A binder for this site on the DUF2750 domain-containing protein has to handle mixed chemistry. Acidic and basic side chains crowd together beside hydrophobic ones and a polar loop, and covering any polar group means replacing the water around it.

The target sequence is: MSQSGSQAAAFFRDVRQGSVVWLVRDDNGSPTHLSADGTRSLPFWSTSPRAQRAAKIWGDGLRVESMPLDTWLDRVLPDAARDGLMIGINWSGARLVGWSFTPNEVLNRLSAAHTMP

The starting binder is a nanobody: EVQLVESGGGLVQPGGSLRLSCAASGFYFELSAMSWVRQAPGKGLEWVATISDTGSNTYYVDSVKGRFTISRDNAKKSLYLQMNSLRAEDTAVYYCARHPLGSVDYSDVDSLSHRGQGTLVTVSS

Modelled complex:
Amino acid sequence: MSQSGSQAAAFFRDVRQGSVVWLVRDDNGSPTHLSADGTRSLPFWSTSPRAQRAAKIWGDGLRVESMPLDTWLDRVLPDAARDGLMIGINWSGARLVGWSFTPNEVLNRLSAAHTMP
Amino acid sequence: EVQLVESGGGLVQPGGSLRLSCAASGFYFELSAMSWVRQAPGKGLEWVATISDTGSNTYYVDSVKGRFTISRDNAKKSLYLQMNSLRAEDTAVYYCARHPLGSVDYSDVDSLSHRGQGTLVTVSS
């Protein structure tokens, strides 16, 4: 498994245990990455240390924030789908590389493994 | 479904003030940058003001700087526009608008993801 694939697998394990999703933002919002094929990814992290490392690498002024997993699933992922965004998962390394999934793929992976009350 | 409902428009004399409100639902308001845009009679859509998702940054078209103030209340899922020193050229239908997540080019009205039905502001003596 590549480093990117290992980091993506850790995301799904960690968010099930912690019930929290992490992101980075500055005063204008969350940074994204635009792929050569025109798709845009909005990245998230499964733990605070992962998000903190990414914020340092990405640039000045980025702050680490979190939200409950249920809020992320119920509101943010549907918004991202509506906006045509992919979801970046635990991007890491000096170039912040990693897997991106569609919001529906993420929902399916977490809904199958995360039973809601 | 995304819903944006504007209110507070009306008839006002030049030099007067109005406060527009927008009630938002159907999306995670706290992660979306929000704008006011307007359409004067017979004209195209014009960007007026934008506020970042946190409310920390605000941006205005030059013609309204110093007169208009955009604000938001994330707990109430509401966007506001305080309009002071109104002029006849401010007459327009004003729309509350949502930017896609991750958007950074706020003045491009073609990049907006959703827009409400609008509220009419008429500035006339």
């Amino acid at each position: 498994m590549s480093q990117s694939g290992s980091q993506a697998a850790a995301f799904f394990r960690d968010v099930r245990q912690g019930s929290v999703v992490w992101l980075v933002r500055d005063d204008n919002g969350s940074p994204t990455h635009l792929s050569a094929d025109g798709t845009r990814s909005l990245p998230f992290w499964s733990t605070s240390p992962r998000a903190q490392r990414a914020a340092k690498i990405w640039g000045d002024g980025l702050r680490v924030e979190s939200m409950p997993l249920d809020t992320w699933l119920d509101r943010v992922l549907p918004d991202a789908a509506r906006d045509g965004l992919m979801i970046g998962i635990n991007w890491s390394g000096a170039r912040l590389v990693g897997w991106s999934f569609t919001p529906n793929e993420v929902l399916n992976r977490l809904s199958a493994a995360h039973t809601m009350p | 479904e995304v819903q944006l409902v504007e209110s507070g428009g009306g008839l006002v004399q030049p030099g007067g003030s109005l406060r527009l409100s927008c009630a938002a639902s159907g999306f995670y308001f706290e992660l979306s940058a929000m704008s006011w845009v307007r359409q004067a009679p017979g004209k195209g859509l014009e960007w007026v003001a934008t506020i970042s998702d946190t409310g920390s940054n605000t941006y205005y078209v030059d013609s309204v700087k110093g007169r208009f103030t955009i604000s938001r209340d994330n707990a109430k899922k509401s966007l506001y526009l305080q309009m002071n020193s109104l002029r006849a050229e401010d007459t327009a239908v004003y729309y509350c608008a949502r930017h896609p997540l991750g958007s950074v080019d706020y003045s491009d009205v073609d990049s907006l993801s959703h827009r409400g039905q609008g509220t009419l502001v008429t500035v006339s003596s």

All structures here are computed, and each effect comes from comparing predicted interfaces, with nothing measured. Residues are numbered sequentially along each chain, not by an antibody scheme.

Q: Binder Asn57, in CDR2, hydrogen-bonds to target Asn28. What does p.Asn57Ser do?

A: The candidate scores level with the start, which remains the working design. Serine only grazes target Asp27 and Asn28, but a new hydrogen bond from binder Ser56 to target Asp27 may compensate.

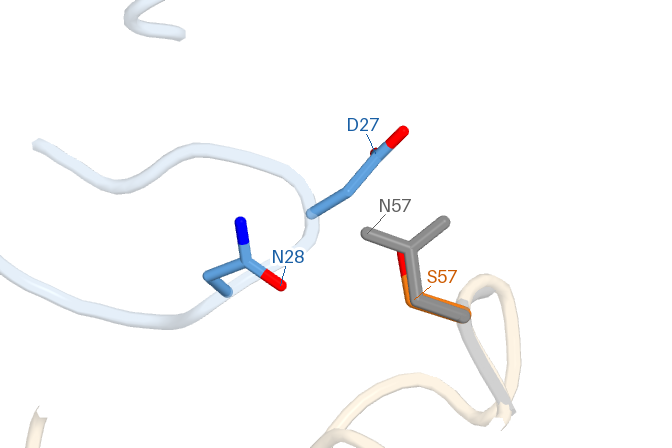
The p.Asn57Ser site with target Asp27 and Asn28, showing the old side chain in gray, the new in orange and target residues in blue. Here and below, any dashes link polar atoms that lie close in one sampled model; the text counts only contacts that most of the models share.

Q: In CDR3, binder Tyr106 hydrogen-bonds to the backbone of target Asn28. How does p.Tyr106Gly fare?

A: It is a better predicted binder and becomes the working design. Glycine makes no lasting contact. Binder Val104 now rests against target Asn28, while binder Gly26 loses its backbone hydrogen bond to target Arg82. Removing the ring may let CDR3 settle more comfortably.

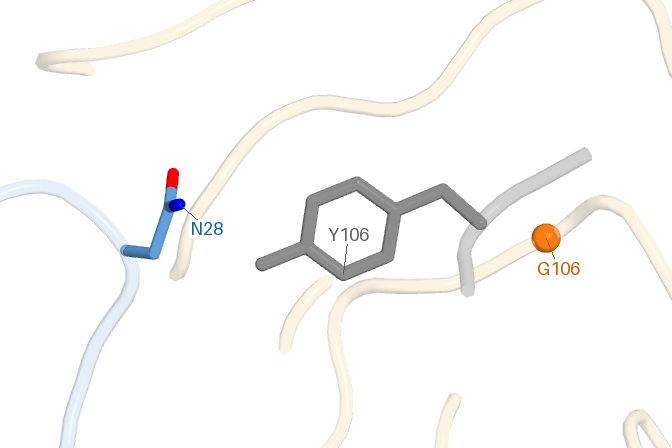
The p.Tyr106Gly site with target Asn28.

Q: In CDR1, binder Leu31 touches target Val76, and binder Ala33 has no steady partner. What about p.Leu31Phe/p.Ala33Ile?

A: The pair is expected to enhance affinity, and both mutations are kept. The phenylalanine spans target Leu23, Arg25, Met67 and Val76, the isoleucine meets target Asn28, and binder Glu30 gains a salt bridge to target Arg75. Fuller coverage of the hydrophobic patch may help, though neither mutation can be credited alone.

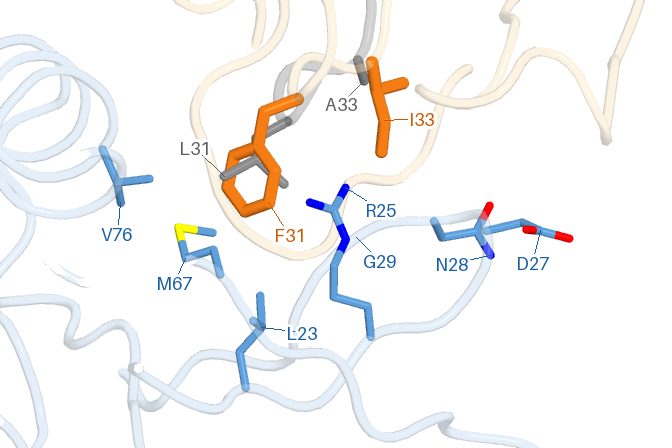
The p.Leu31Phe/p.Ala33Ile sites with target Leu23, Arg25, Asn28, Met67 and Val76.

Q: Binder Leu101, in CDR3, nestles against target Leu42, Asp79 and Ala80, its backbone hydrogen-bonded to target Asp83. What follows from p.Leu101Phe?

A: This candidate scores below the working design and is dropped. The ring keeps those contacts and adds target Leu85, but binder Ser103 loses its hydrogen bonds to target Ser30. The extra bulk may displace the loop.

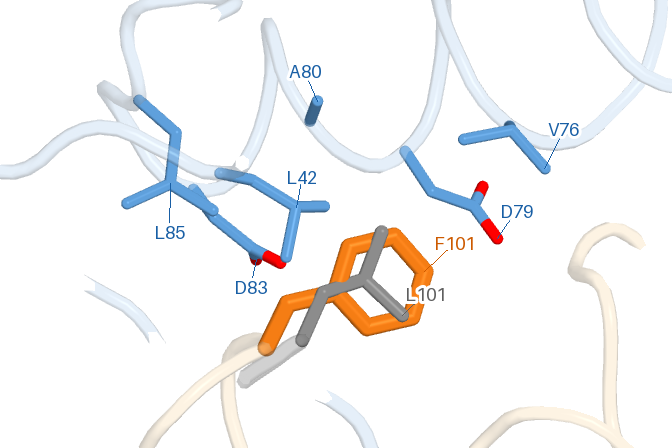
The p.Leu101Phe site with target Leu42, Asp79, Ala80, Asp83 and Leu85.

Q: Binder Phe27, in CDR1, brushes target Arg75, Asp79 and Arg82. How does p.Phe27Asp compare?

A: It is a far poorer predicted binder, so phenylalanine stays. The variant cannot be placed reliably on the target, leaving no contacts to interpret. The ring may support the shape of CDR1 in a way a small charged group cannot.

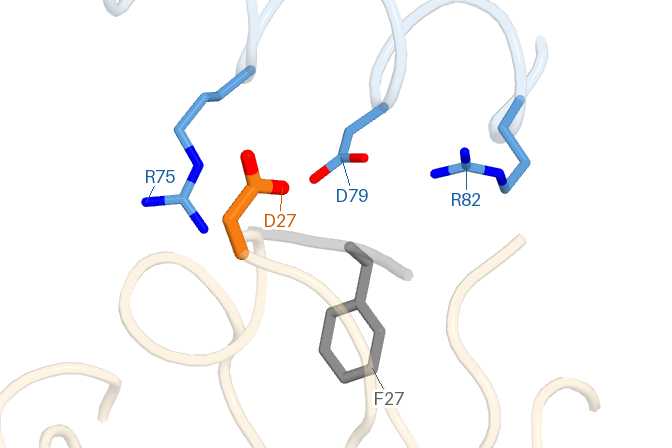
The p.Phe27Asp variant overlaid on the earlier pose, with target Arg75, Asp79 and Arg82.

Q: Binder Ile33 lies against target Asn28. What happens with p.Ile33Asn?

A: The candidate scores above the working design and replaces it. The new amide hydrogen-bonds to the backbone of target Asn28. Binder Ser52 and Asn57 gain hydrogen bonds to the same loop, and binder Arg98 adds a salt bridge to target Asp79. A polar partner seems to suit this loop's backbone better than a hydrocarbon does.

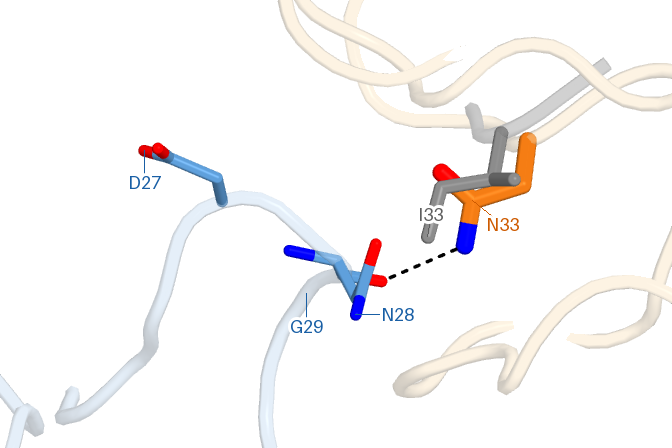
The p.Ile33Asn site with target Asp27, Asn28 and Gly29.

Q: Binder Val104, in CDR3, shares a backbone-to-backbone hydrogen bond with target Asn28. What does p.Val104Thr do?

A: Predicted affinity is about the same, and valine is retained. Threonine only skims target Asn28, but its similar branched shape may make it an adequate substitute.

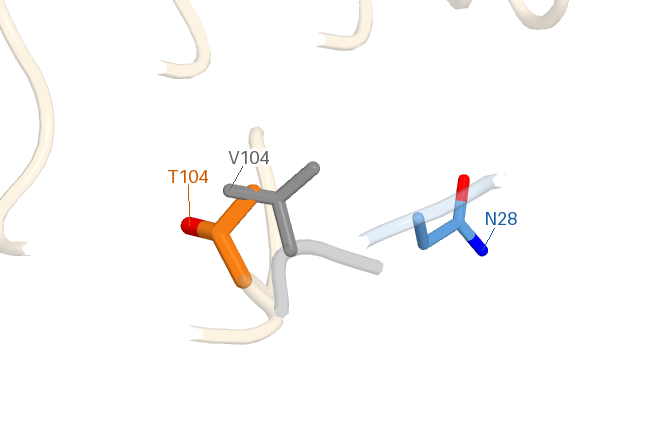
The p.Val104Thr site with target Asn28.

Q: Binder Ser56, in CDR2, grazes target Asp27, while binder Leu101 contacts target Leu42, Asp79, Ala80 and Asp83. How does p.Ser56Arg/p.Leu101Lys fare?

A: Together they are expected to reduce affinity, and neither is kept. The arginine forms a salt bridge with target Asp27 but also approaches the positive charge of target Arg63. The lysine touches target Leu85 and gives up leucine's contacts. Either repulsion or lost packing could be responsible.

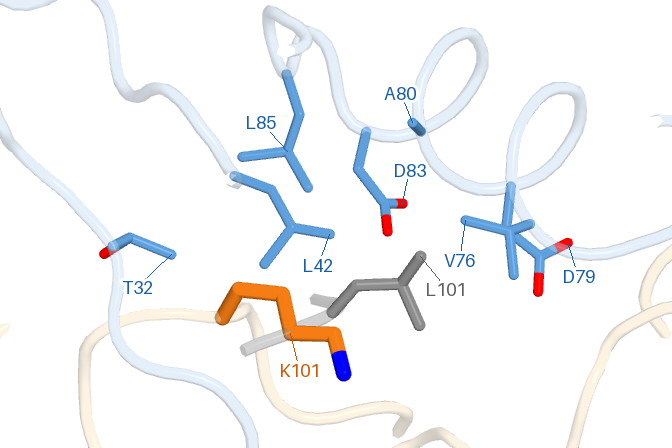
The p.Leu101Lys site with target Leu42, Asp79, Ala80, Asp83 and Leu85.

Q: Binder Phe29, in CDR1, makes glancing contact with target Arg75. What about p.Phe29Pro?

A: It scores far below the working design and is discarded. Proline has no stable target contact, binder Tyr28 slips off target Val76, and binder Ser103 loses its packing against target Asn28 and Gly29. Losing the ring or constraining the backbone probably distorts CDR1.

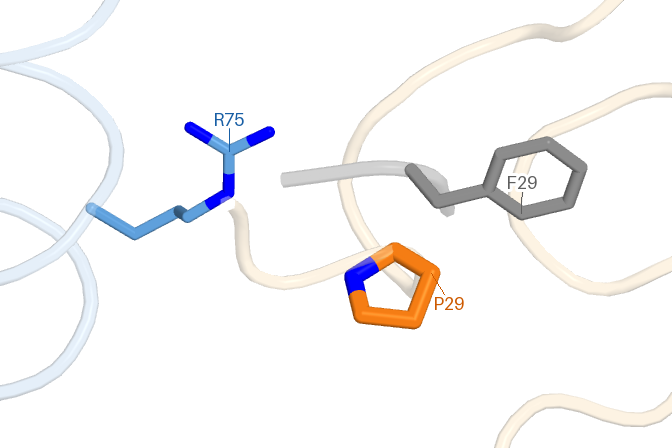
The p.Phe29Pro site with target Arg75.

Q: Binder Gly102, in CDR3, lightly touches target Asn28, Ser30, Thr32 and Leu42. What comes of p.Gly102His?

A: The result is a poorer predicted binder, so glycine stays. Histidine reaches target Arg40 and Leu85, but binder Ser52 and Asn57 lose their hydrogen bonds to target Asp27 and Asn28. Making room for a side chain may shift the binder on that loop.

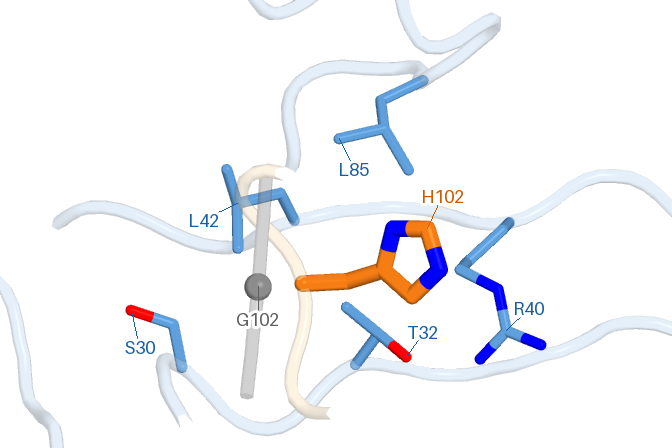
The p.Gly102His site with target Ser30, Thr32, Arg40, Leu42 and Leu85.

Q: Binder Tyr28, in CDR1, lies across target Thr71, Arg75 and Val76, with a backbone hydrogen bond to target Asp79. How does p.Tyr28Arg compare?

A: This mutation is expected to reduce affinity sharply and is rejected. No dependable binding arrangement emerges. Plausibly, arginine sacrifices the ring's packing while bringing positive charge near target Arg75.

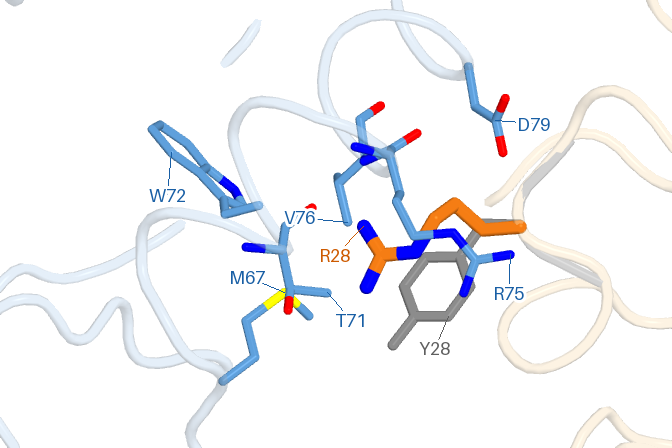
The p.Tyr28Arg variant overlaid on the earlier pose, with target Thr71, Arg75, Val76 and Asp79.

Q: Binder Thr54, in CDR2, just reaches target Arg25. What does p.Thr54Glu do?

A: The candidate scores about even with the working design and is not adopted. Glutamate forms a salt bridge with target Arg63 but sits near target Asp27 and Glu65, so attraction and repulsion may cancel.

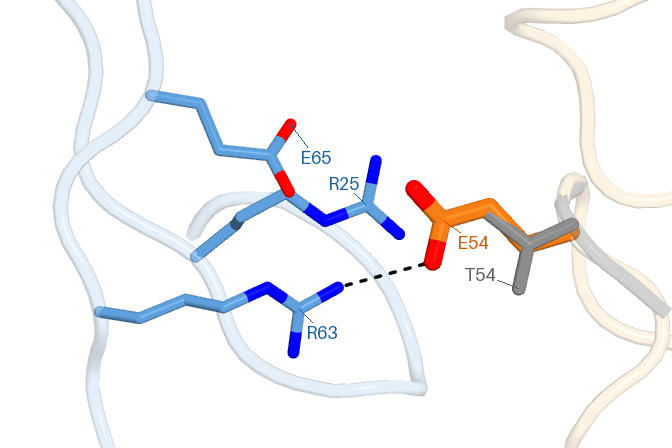
The p.Thr54Glu site with target Arg25, Arg63 and Glu65.

Q: Binder Tyr28 still covers target Thr71, Arg75 and Val76. What happens with p.Tyr28Ser?

A: It is a poorer predicted binder, and tyrosine remains. Serine keeps the backbone hydrogen bond to target Asp79 and also bonds to it through the side chain. Binder Phe31 shifts onto target Thr71 and Arg75, leaving target Leu23 and Met67. Hydrogen bonding apparently cannot replace the ring's coverage.

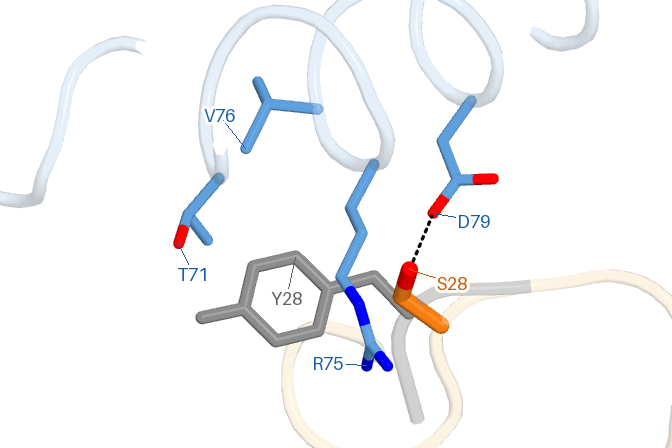
The p.Tyr28Ser site with target Thr71, Arg75, Val76 and Asp79.

Q: With binder Asn33 now in place, Leu101 still sits against target Leu42, Asp79 and Ala80. How does p.Leu101Phe fare in this setting?

A: Again it scores below the working design and is set aside. The ring adds target Val76 and Leu85, but binder Arg98 loses its salt bridge to target Asp79, and binder Ser103 its packing on target Asn28 and Gly29. The larger residue seems to fit at its neighbors' expense.

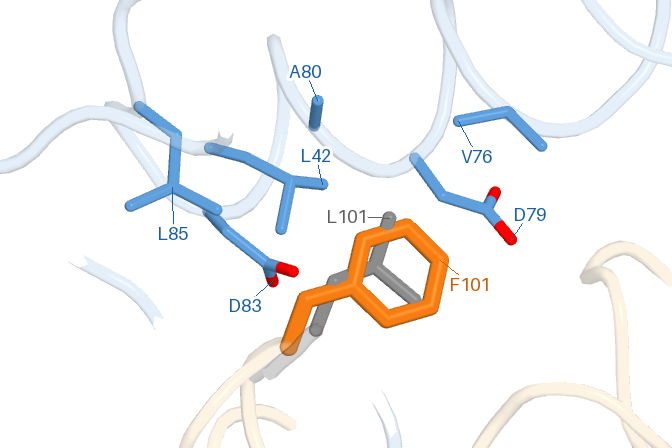
The p.Leu101Phe site with target Leu42, Val76, Asp79, Ala80 and Leu85.

Q: Binder Ser32, in CDR1, has marginal contact with target Asp79. What follows from p.Ser32Lys?

A: The change is expected to reduce affinity and is not kept. Lysine leans on target Asp79 and forms a salt bridge with target Asp83, yet binder Ser103 and His114 lose their packing on target Asn28 and Arg82, respectively. Those losses, or the cost of stripping water from lysine, may outweigh the bridge.

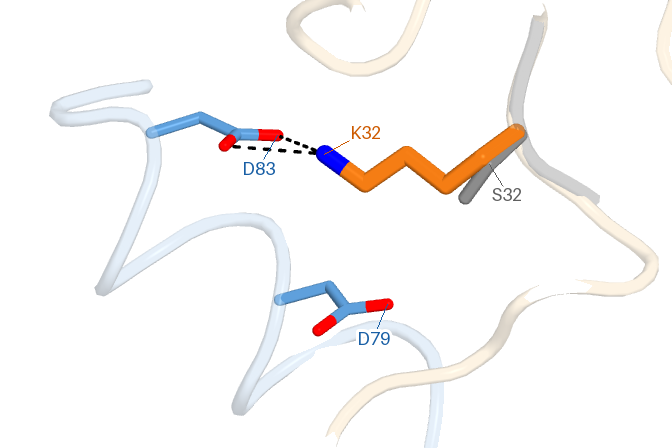
The p.Ser32Lys site with target Asp79 and Asp83.

Q: Binder Gly26, in CDR1, skims target Arg82. What about p.Gly26Trp?

A: The two designs score much alike, so the working design stands. Tryptophan touches target Arg82 just as faintly, suggesting that its ring points away from the interface.

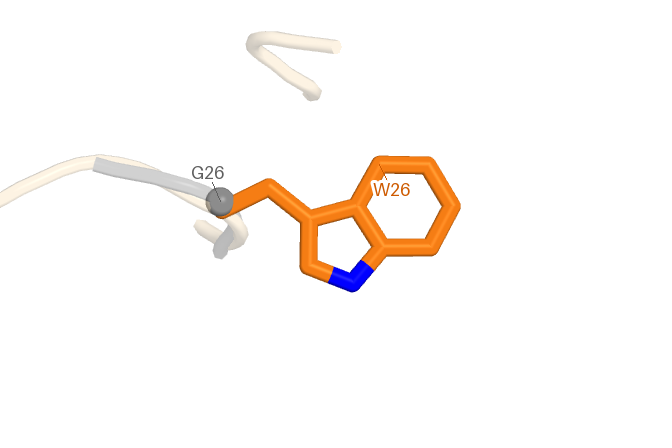
The p.Gly26Trp site, with no target residue near enough to draw.

The best design overall carries p.Leu31Phe/p.Ala33Asn/p.Tyr106Gly. It is a far better predicted binder than the start, and its interface is modelled with confidence.

Its sequence is: EVQLVESGGGLVQPGGSLRLSCAASGFYFEFSNMSWVRQAPGKGLEWVATISDTGSNTYYVDSVKGRFTISRDNAKKSLYLQMNSLRAEDTAVYYCARHPLGSVDGSDVDSLSHRGQGTLVTVSS

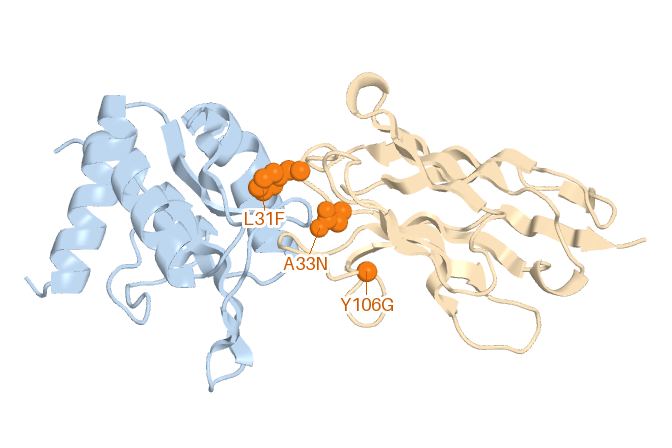
The final complex, with the target in pale blue, the binder in pale orange and side chains that differ from the start as orange spheres.

For this target, the predictions favor aromatic coverage from CDR1: binder Tyr28 on target Thr71, Arg75 and Val76, and binder Phe31, never tested alone, on target Leu23, Met67 and Val76. At binder position 101, leucine suits the surface around target Leu42 and Ala80 better than the bulkier phenylalanine.

Along the target loop from Asp27 to Ser30, they favor hydrogen-bond partners, supplied by binder Asn33, Ser52, Asn57 and Tyr59 and the backbones of Ser103 and Val104. Glycine is preferred to the larger residues tried at binder positions 102 and 106. Modelled salt bridges join binder Glu30 to target Arg75, binder Asp53 to target Arg25, and binder Arg98 to target Asp79 and Asp83.

The predictions argue against giving up the rings of binder Phe27, Tyr28 and Phe29, even where they hardly meet the target. They also discourage adding a charge simply because an opposite one is nearby, since no candidate that introduces a charged side chain scores above the working design.